User: How does a small helical protein hold on to a surface where arginines sit among glutamates, with greasy residues close by? The target is the host attachment protein from Rhodomicrobium, possibly just one domain of it, and the binder is a 94-residue minibinder.
Target: MKPIRTYILIADGARARLLLSEGRTKALTEVPSSDERQTLKPDHELERDRPGRVHESANVSRHAIERPDLHQVEKEKFAVALAAKLDKRLENDEFDRLLVVAAPETLGVIRTALSEKLRAVVLGEVPKDLTKVPNGSVREYIGDEFPI
Starting binder: MRRREFRRLRRQLKYQLRGRNQYYGMMQLKTWAEYAAKRVRDPEKRREARELARRFREIAEELDRDPDRELTEEEKEFVERGADILDDILDEID

Predicted structure:
């Protein structure tokens, strides 16, 4: 009998990686070639592209307020790309179940991007941003809620 | 064997019948009910499976609109009864 293979997606709006769980007793391992990343321009760089704004950029707080959604489209595109790659991995029989680990707002974006086939194998969501947590500590932060 | 996979889902529901995870549990139960409806030969059991799929989908849609919503006690009882019915139907398909 082969173990249940759970992919654990650890993501935020700009980076992601996959860990593999083969049950509670085996260490989590990082899935090869799963490290994904996009670069989001800082808000002040986006404002610097306008000549008049370069002269006004001493007070950047106004521009940050005016563009709270500036990166929303890019985060949505990133989530769609992650979902597409997960679909391919599922088609290739790489995993049986999916656990999605991200901050609550990122979970919402990812949930919208998941295909119906992926949603059918999601074990659950963990509303925590663990993108900067070492792989060996991830289980501690997830806790024992799931059989991973 | 598909029956083994369903029983694995039933054990996992202990972890999924709360919070945001309830949505995925309902969607997976819906998918299993649809599978059963397509395969079972008994017309009455096929009708039951289709009804379960519709009701699981309705609950999942409510949870998608309000991810912090908890299942009511009536809904929890329905989920348990529906899973028992699916287990019996899947035994007959195998």
């Amino acid at each position: 009998m082969k173990p249940i293979r759970t992919y654990i997606l650890i993501a935020d709006g700009a980076r992601a990686r996959l860990l593999l769980s083969e049950g509670r007793t085996k260490a989590l391992t990082e899935v090869p070639s799963s490290d994904e990343r996009q670069t989001l321009k800082p808000d002040h760089e986006l404002e610097r592209d306008r000549p008049g704004r370069v002269h006004e950029s001493a007070n950047v707080s106004r521009h940050a307020i005016e563009r709270p959604d500036l990166h929303q489209v890019e985060k949505e595109k990133f989530a769609v790309a992650l979902a597409a790659k997960l679909d391919k991995r599922l088609e290739n029989d790489e995993f049986d179940r999916l656990l999605v680990v991200a901050a609550p707002e990122t979970l919402g974006v990812i949930r919208t991007a998941l295909s119906e086939k992926l949603r059918a194998v999601v074990l659950g969501e963990v509303p925590k941003d663990l993108t900067k947590v070492p792989n060996g500590s991830v289980r501690e932060y997830i806790g024992d809620e799931f059989p991973i | 064997m598909r029956r083994r996979e369903f029983r694995r889902l039933r054990r996992q529901l202990k972890y999924q019948l709360r919070g945001r995870n309830q949505y995925y549990g309902m969607m997976q139960l819906k998918t299993w009910a649809e599978y059963a409806a397509k395969r079972v030969r008994d017309p009455e059991k096929r009708r039951e499976a289709r009804e379960l799929a519709r009701r699981f989908r309705e609950i999942a849609e409510e949870l998608d609109r309000d991810p912090d919503r908890e299942l009511t006690e009536e809904e929890k009882e329905f989920v348990e009864r529906g899973a028992d019915i699916l287990d019996d139907i899947l035994d007959e398909i195998d």

Reply: The target's site offers positive charge at R97, R111 and R119, negative charge at E116, E125 and E145, and nonpolar surface at I4, V122, L123, F146 and P147. A binder has to cover the nonpolar parts while giving each charge a suitable partner, because a buried charge without one is costly. The structures and the binding outcomes discussed here are all computed predictions, not measurements. The starting design is the first baseline, and the model cannot place it on the target with confidence, so its contacts are unknown.

User: The first round combines Q16I, in a loop of the binder, with N21S and Q28R, both in its helix 2. What happens?

Reply: This variant is expected to be a weaker binder, so the starting design stays the baseline. Neither version has a trustworthy placement, so no contact can explain the drop. The replacements swap a polar side chain for a greasy one, shorten another and add a positive charge, and their effects can't be separated.

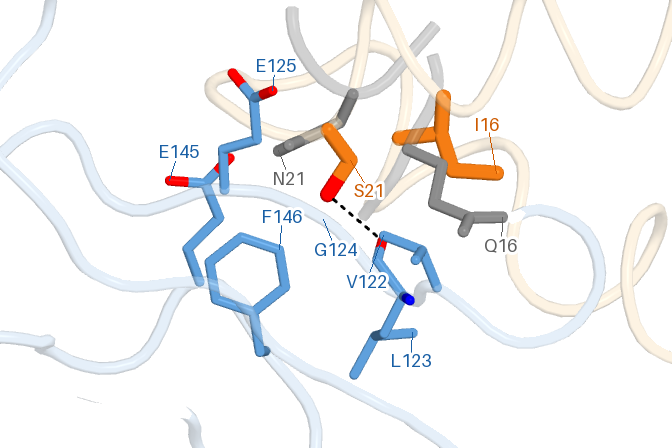
Close-up of replacements N21S and Q16I, old side chains gray and new ones orange, with target residues V122, L123, G124, E125, E145 and F146 in blue. Each close-up shows one of several predicted models, with close polar atoms joined by dashes; the text goes by what most predictions agree on, which may be fewer bonds.

User: Next comes N21Y in helix 2 with D64W in helix 3. Do two large aromatics suit the binder?

Reply: Predicted binding is reduced, and the baseline doesn't change. Aromatic rings can cover nonpolar surface, but here neither the old nor the new side chains have a dependable position on the target. The contacts leave the result unexplained.

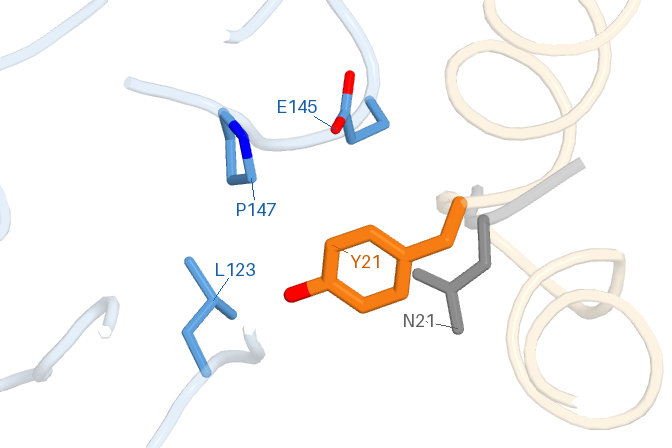
Close-up of replacement N21Y, with the old binder laid onto the new pose and target residues L123, E145 and P147 drawn.

User: What about Q12E plus Y15M, both in helix 1?

Reply: Predicted binding is essentially unchanged, and the baseline is kept. One replacement adds a negative charge and the other trades an aromatic ring for a flexible nonpolar chain. With no reliable pose before or after, the tie says little about either position.

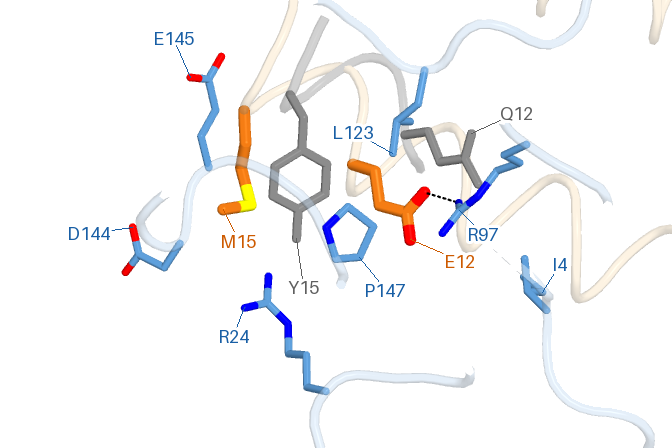
Close-up of replacements Q12E and Y15M, with target residues I4, R24, R97, L123, D144, E145 and P147 drawn.

User: Now E5L in helix 1, with W32Y and A37V in helix 2.

Reply: This combination is predicted to stabilize the complex by a large margin, and it becomes the new baseline. The binder now has a confident placement, with L5 lying against the target's D96. Y32 and V37 make no lasting contact with the target. Losing a negative charge near D96 may help, but that one contact hardly accounts for so large a gain, and the three replacements aren't tested apart.

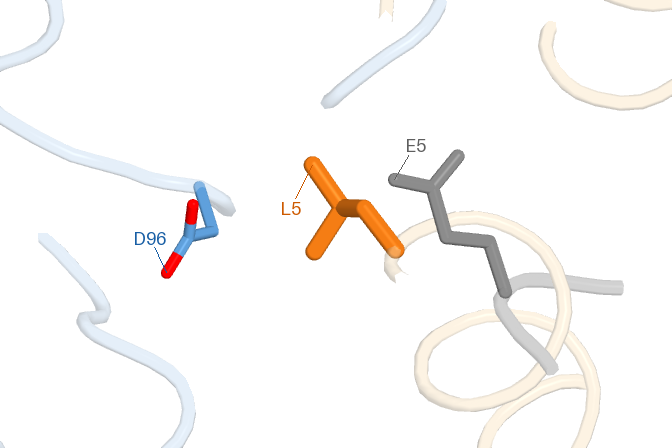
Close-up of replacement E5L beside target residue D96.

User: From that baseline, the round is Y15R in helix 1 with R20Q and M27I in helix 2. How does it do?

Reply: It is expected to be a much weaker binder, and the baseline stands. In the baseline, Y15 rests against the target's E145, F146 and P147, while M27 covers part of E116 and R119. R20 touches R111 and E125, although its charge matches that of R111. The variant has no dependable placement, so all these contacts are in doubt. Trading Y15's ring for a charged chain probably suits F146 and P147 poorly, but the round can't say which replacement does the harm.

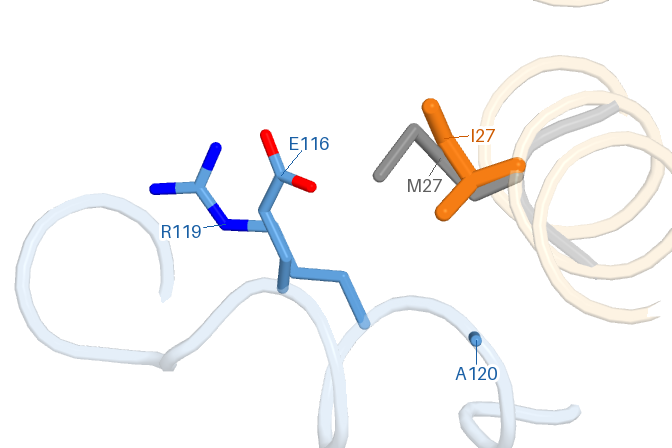
Close-up of replacement M27I, with the variant laid onto the earlier design's pose and target residues E116, R119 and A120 drawn.

User: Position 20 comes up again as R20S, this time with P67M in a loop.

Reply: The pair is predicted to be advantageous, and it becomes the baseline. S20 hydrogen-bonds to the target's E125, and M67 gains contact with R111, which P67 did not touch. Removing a positive charge from beside R111 probably eases repulsion. The binder also shifts: R4 now reaches the backbone of the target's K2, while R8 loses its own bond there and L9 leaves I4 and R97. The gain therefore belongs to the pair and the new pose together.

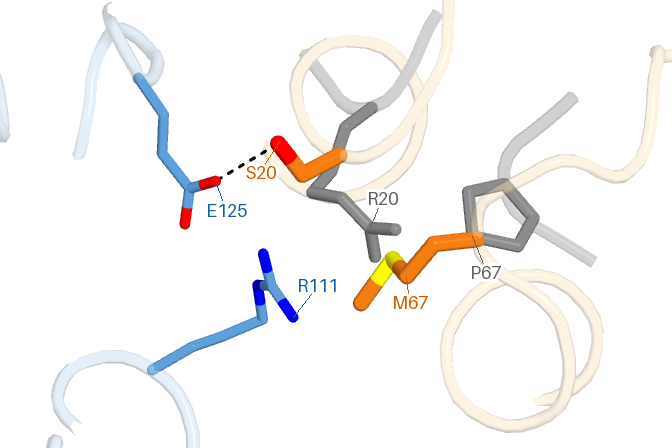
Close-up of replacements R20S and P67M, with target residues R111 and E125 drawn.

User: Then L5A in helix 1 and Y24L in helix 2 are tried together. Can the binder spare that much side chain?

Reply: The pair is predicted to be very damaging, and the baseline remains. In the shifted pose, L5 lies against the target's I4 and R97. Y24 covers R111, R119, V122 and E125, and also hydrogen-bonds to E125. The variant has no reliable pose. Both replacements remove contact surface, and leucine cannot make the tyrosine's hydrogen bond, which is a likely reason for the loss, though the shares stay unknown.

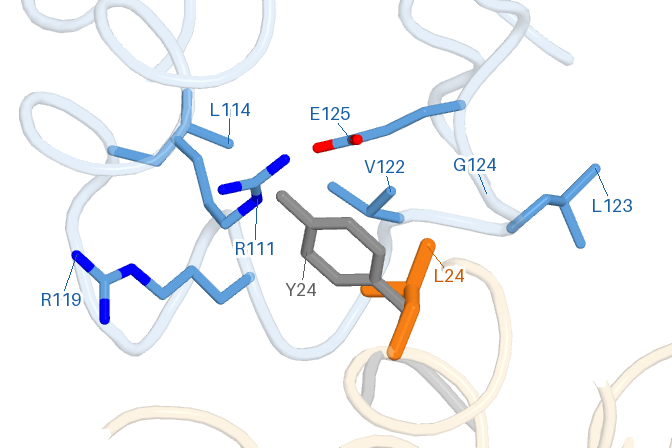
Close-up of replacement Y24L, with the variant laid onto the earlier design's pose and target residues R111, L114, R119, V122, L123, G124 and E125 drawn.

User: The next replacements are milder: G25A in helix 2, D64E in helix 3 and D88E in helix 4.

Reply: Together they are expected to make a stronger binder, and this version is the new baseline. D64 only grazes the target's R119, whereas E64 forms a salt bridge with it. The longer acid probably reaches the arginine better. Positions 25 and 88 have no lasting target contact before or after, so any contribution from them would have to be indirect. The new pose isn't free of cost: binder E34 now sits near the target's E116, which has the same charge, and R8 loses a hydrogen bond to the backbone of P147.

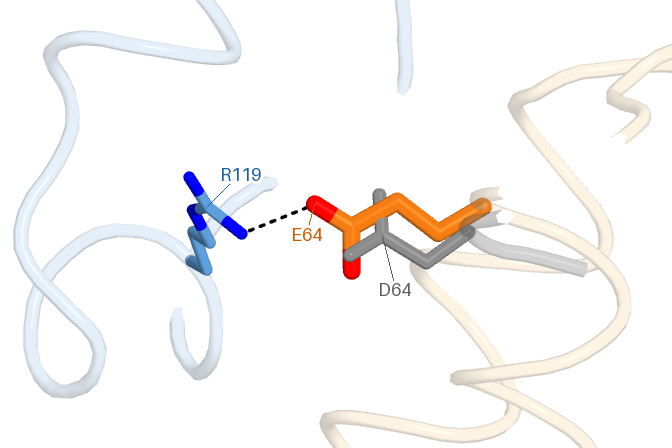
Close-up of replacement D64E beside target residue R119.

User: Does R8Q in helix 1, with N21Q and Y24L in helix 2, keep that pose?

Reply: No, predicted binding is strongly reduced, and the baseline holds. R8 rests against the target's I4 and P147. N21 hydrogen-bonds to E145 and to the backbone of E125, and also touches F146. Y24 still has its broad contact and its bond to E125. No confident placement survives the three replacements. Y24L again removes an aromatic, hydrogen-bonding side chain, a plausible part of the problem, but it again has company.

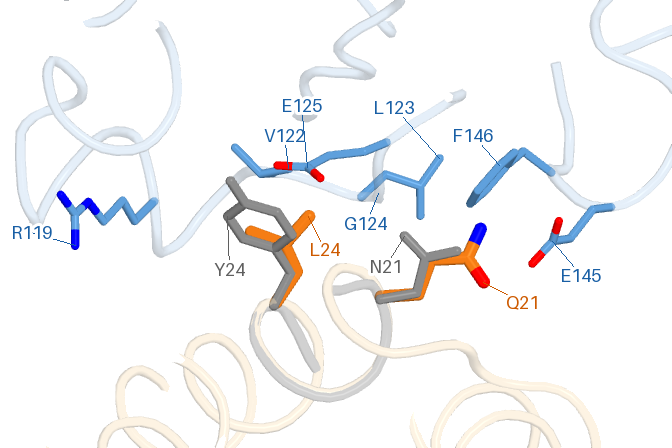
Close-up of replacements Y24L and N21Q, with the variant laid onto the earlier design's pose and target residues R119, V122, L123, G124, E125, E145 and F146 drawn.

User: The next round pairs Q28N and Y32R in helix 2 with E64D in helix 3.

Reply: It is predicted to destabilize the complex severely, so the baseline carries on. Q28 gives up hydrogen bonds to the target's R97 and to the backbone of V122, and N28 bonds to the backbone of A120 instead. R32 loses the bond that Y32 makes to R97, and D64 loses the salt bridge to R119. An arginine facing R97 is likely to be repelled. The pose shifts too: Q12, Y15 and Q16 pick up contacts, while R4 loses its hold on K2 and I4. Those gains evidently don't compensate.

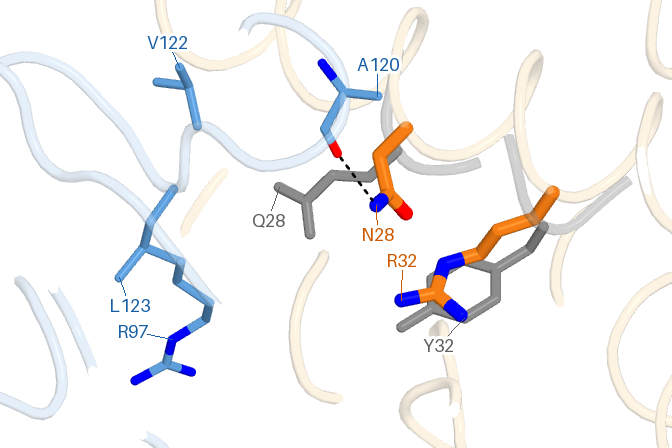
Close-up of replacements Q28N and Y32R, with target residues R97, A120, V122 and L123 drawn.

User: How about L5R in helix 1, S20E in helix 2 and E64R in helix 3?

Reply: This is expected to be a far weaker binder, and the baseline is retained. It starts with L5 against the target's I4 and R97, S20 bonded to E125, and E64 paired with R119. Each replacement brings a charge of the same sign as a charged target residue its predecessor contacts, so repulsion is the likely cause. The variant has no trustworthy pose to show the new contacts, and the three effects can't be divided.

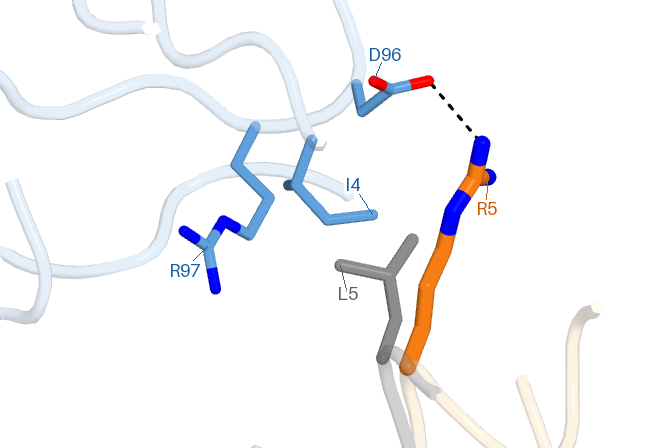
Close-up of replacement L5R, with target residues I4, D96 and R97 drawn.

User: L5R returns, now with Q12H in helix 1 and E64S in helix 3. Does it fare differently?

Reply: Predicted binding is again greatly reduced, with no change of baseline. L5's nonpolar contact and E64's salt bridge are both at stake, while Q12 does little more than brush the target's L123 and F146. Serine is too short and uncharged to replace glutamate opposite R119, and arginine at position 5 still faces R97. Either could contribute, but once more no confident pose remains to settle it.

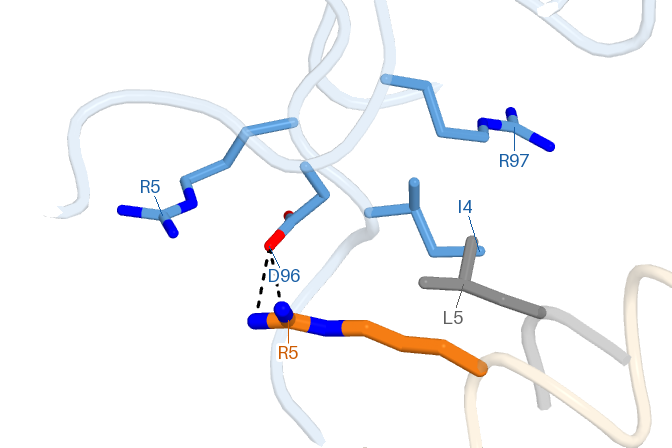
Close-up of replacement L5R, with target residues I4, R5, D96 and R97 drawn.

User: Y23E in helix 2 puts an acid near the target's R119, and M67H changes the loop. Is that a good trade?

Reply: It is predicted to be highly damaging, and the baseline stays put. Y23 both lies against R119 and hydrogen-bonds to it, while M67 covers part of R111. The variant has no dependable placement. An opposite charge near R119 looks attractive on paper, but it probably doesn't make up for the lost aromatic surface. M67H may share the blame.

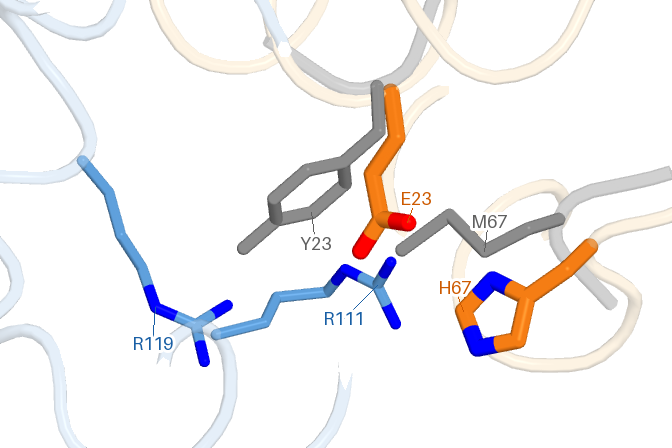
Close-up of replacements Y23E and M67H, with target residues R111 and R119 drawn.

User: Now Q12M in helix 1, Y32W in helix 2 and E64Y in helix 3.

Reply: The set is predicted to be tolerated, with binding about level, so the baseline is not replaced. M12 makes fuller contact with the target's L123 and F146 and adds P147. Y64 gives up the salt bridge but touches R111 and R119 and hydrogen-bonds to R119. Against that, W32 loses the bond to R97 and only skims it, and Y24 moves off R111. Gains and losses probably cancel.

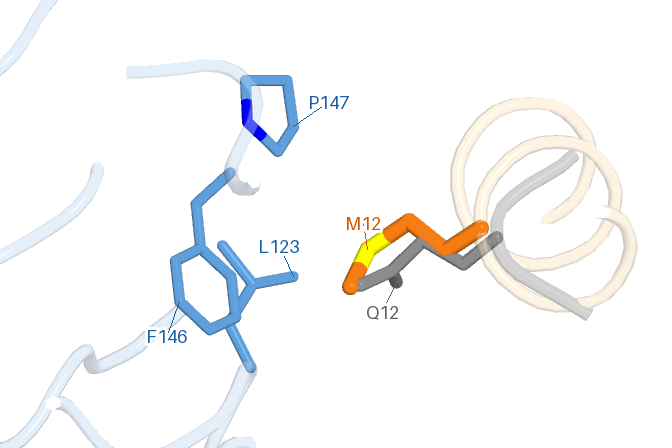
Close-up of replacement Q12M, with target residues L123, F146 and P147 drawn.

User: And R4I with L5F in helix 1, plus S20G in helix 2?

Reply: This one is expected to bind much more weakly, and the baseline is unchanged. The binder's new isoleucine at position 4 still touches the target's I4, but it loses R4's hydrogen bond to the backbone of K2. F5 keeps L5's contacts with I4 and R97. G20 has no side chain to bond to E125, and Y24 loses its bond to E125 as well. The loss of polar contacts is the likeliest reason, though the replacements aren't separated.

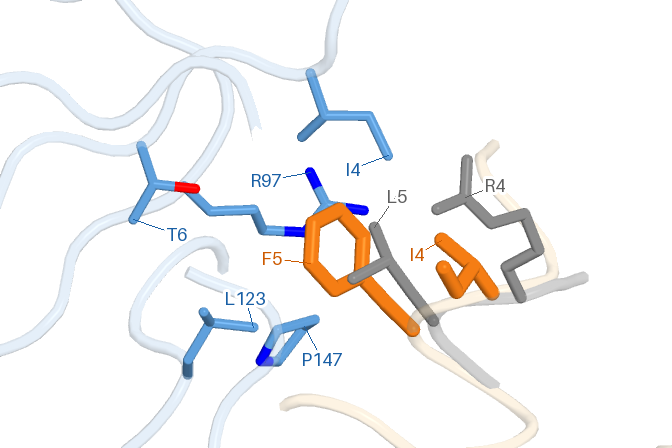
Close-up of replacements L5F and R4I, with the old binder laid onto the new pose and target residues I4, T6, R97, L123 and P147 drawn.

User: Which design stands as the overall best, and what does it teach?

Reply: The best is the baseline set by G25A + D64E + D88E, which also carries E5L + W32Y + A37V and R20S + P67M. It is predicted to bind far better than the starting design, with a confident pose.
Best design: MRRRLFRRLRRQLKYQLRGSNQYYAMMQLKTYAEYAVKRVRDPEKRREARELARRFREIAEELERDMDRELTEEEKEFVERGADILDEILDEID

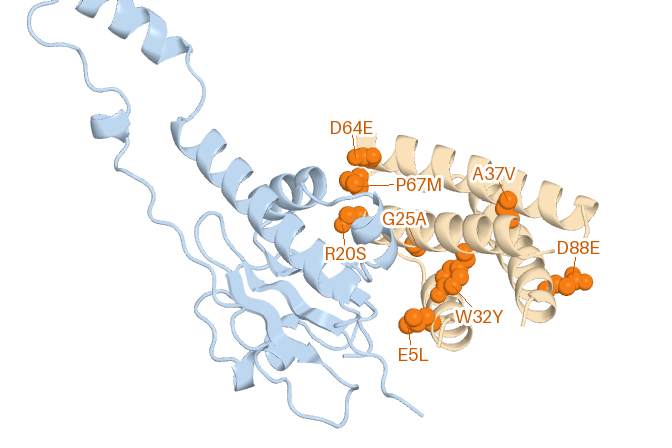
The whole final complex, target pale blue and binder pale orange, with side chains that differ from the start shown as orange spheres.

User: So what does this target want from a binder?

Reply: The predictions favor a binder whose helix 2 carries most of the interface, with helix 1 and position 64 in support. Tyrosines suit positions 23 and 24, where they cover arginine and also hydrogen-bond; Y24L fails twice, though never alone. Position 21 favors asparagine, which meets E145 and the backbone of E125, and position 28 favors glutamine, which reaches R97 and the backbone of V122. Position 20 seems to want a small polar side chain: serine bonds to E125, and the rounds with glutamine, glutamate or glycine there all lose.

In helix 1, leucine is the favored choice at position 5, where alanine, arginine and phenylalanine appear only in losing combinations. R4 and R8 add contacts around K2, I4 and P147. Position 64 should answer R119: glutamate does so with a salt bridge, and tyrosine holds level in mixed company, while aspartate, serine and arginine fall within losing sets. Methionine at 67 gives R111 nonpolar cover.

The main thing to avoid is placing positive charge against R97, R111 or R119, or negative charge against E125. E34, near E116, remains a possible weak spot that no round tests. Since nearly every replacement arrives with others, these are preferences to test one at a time, not settled rules.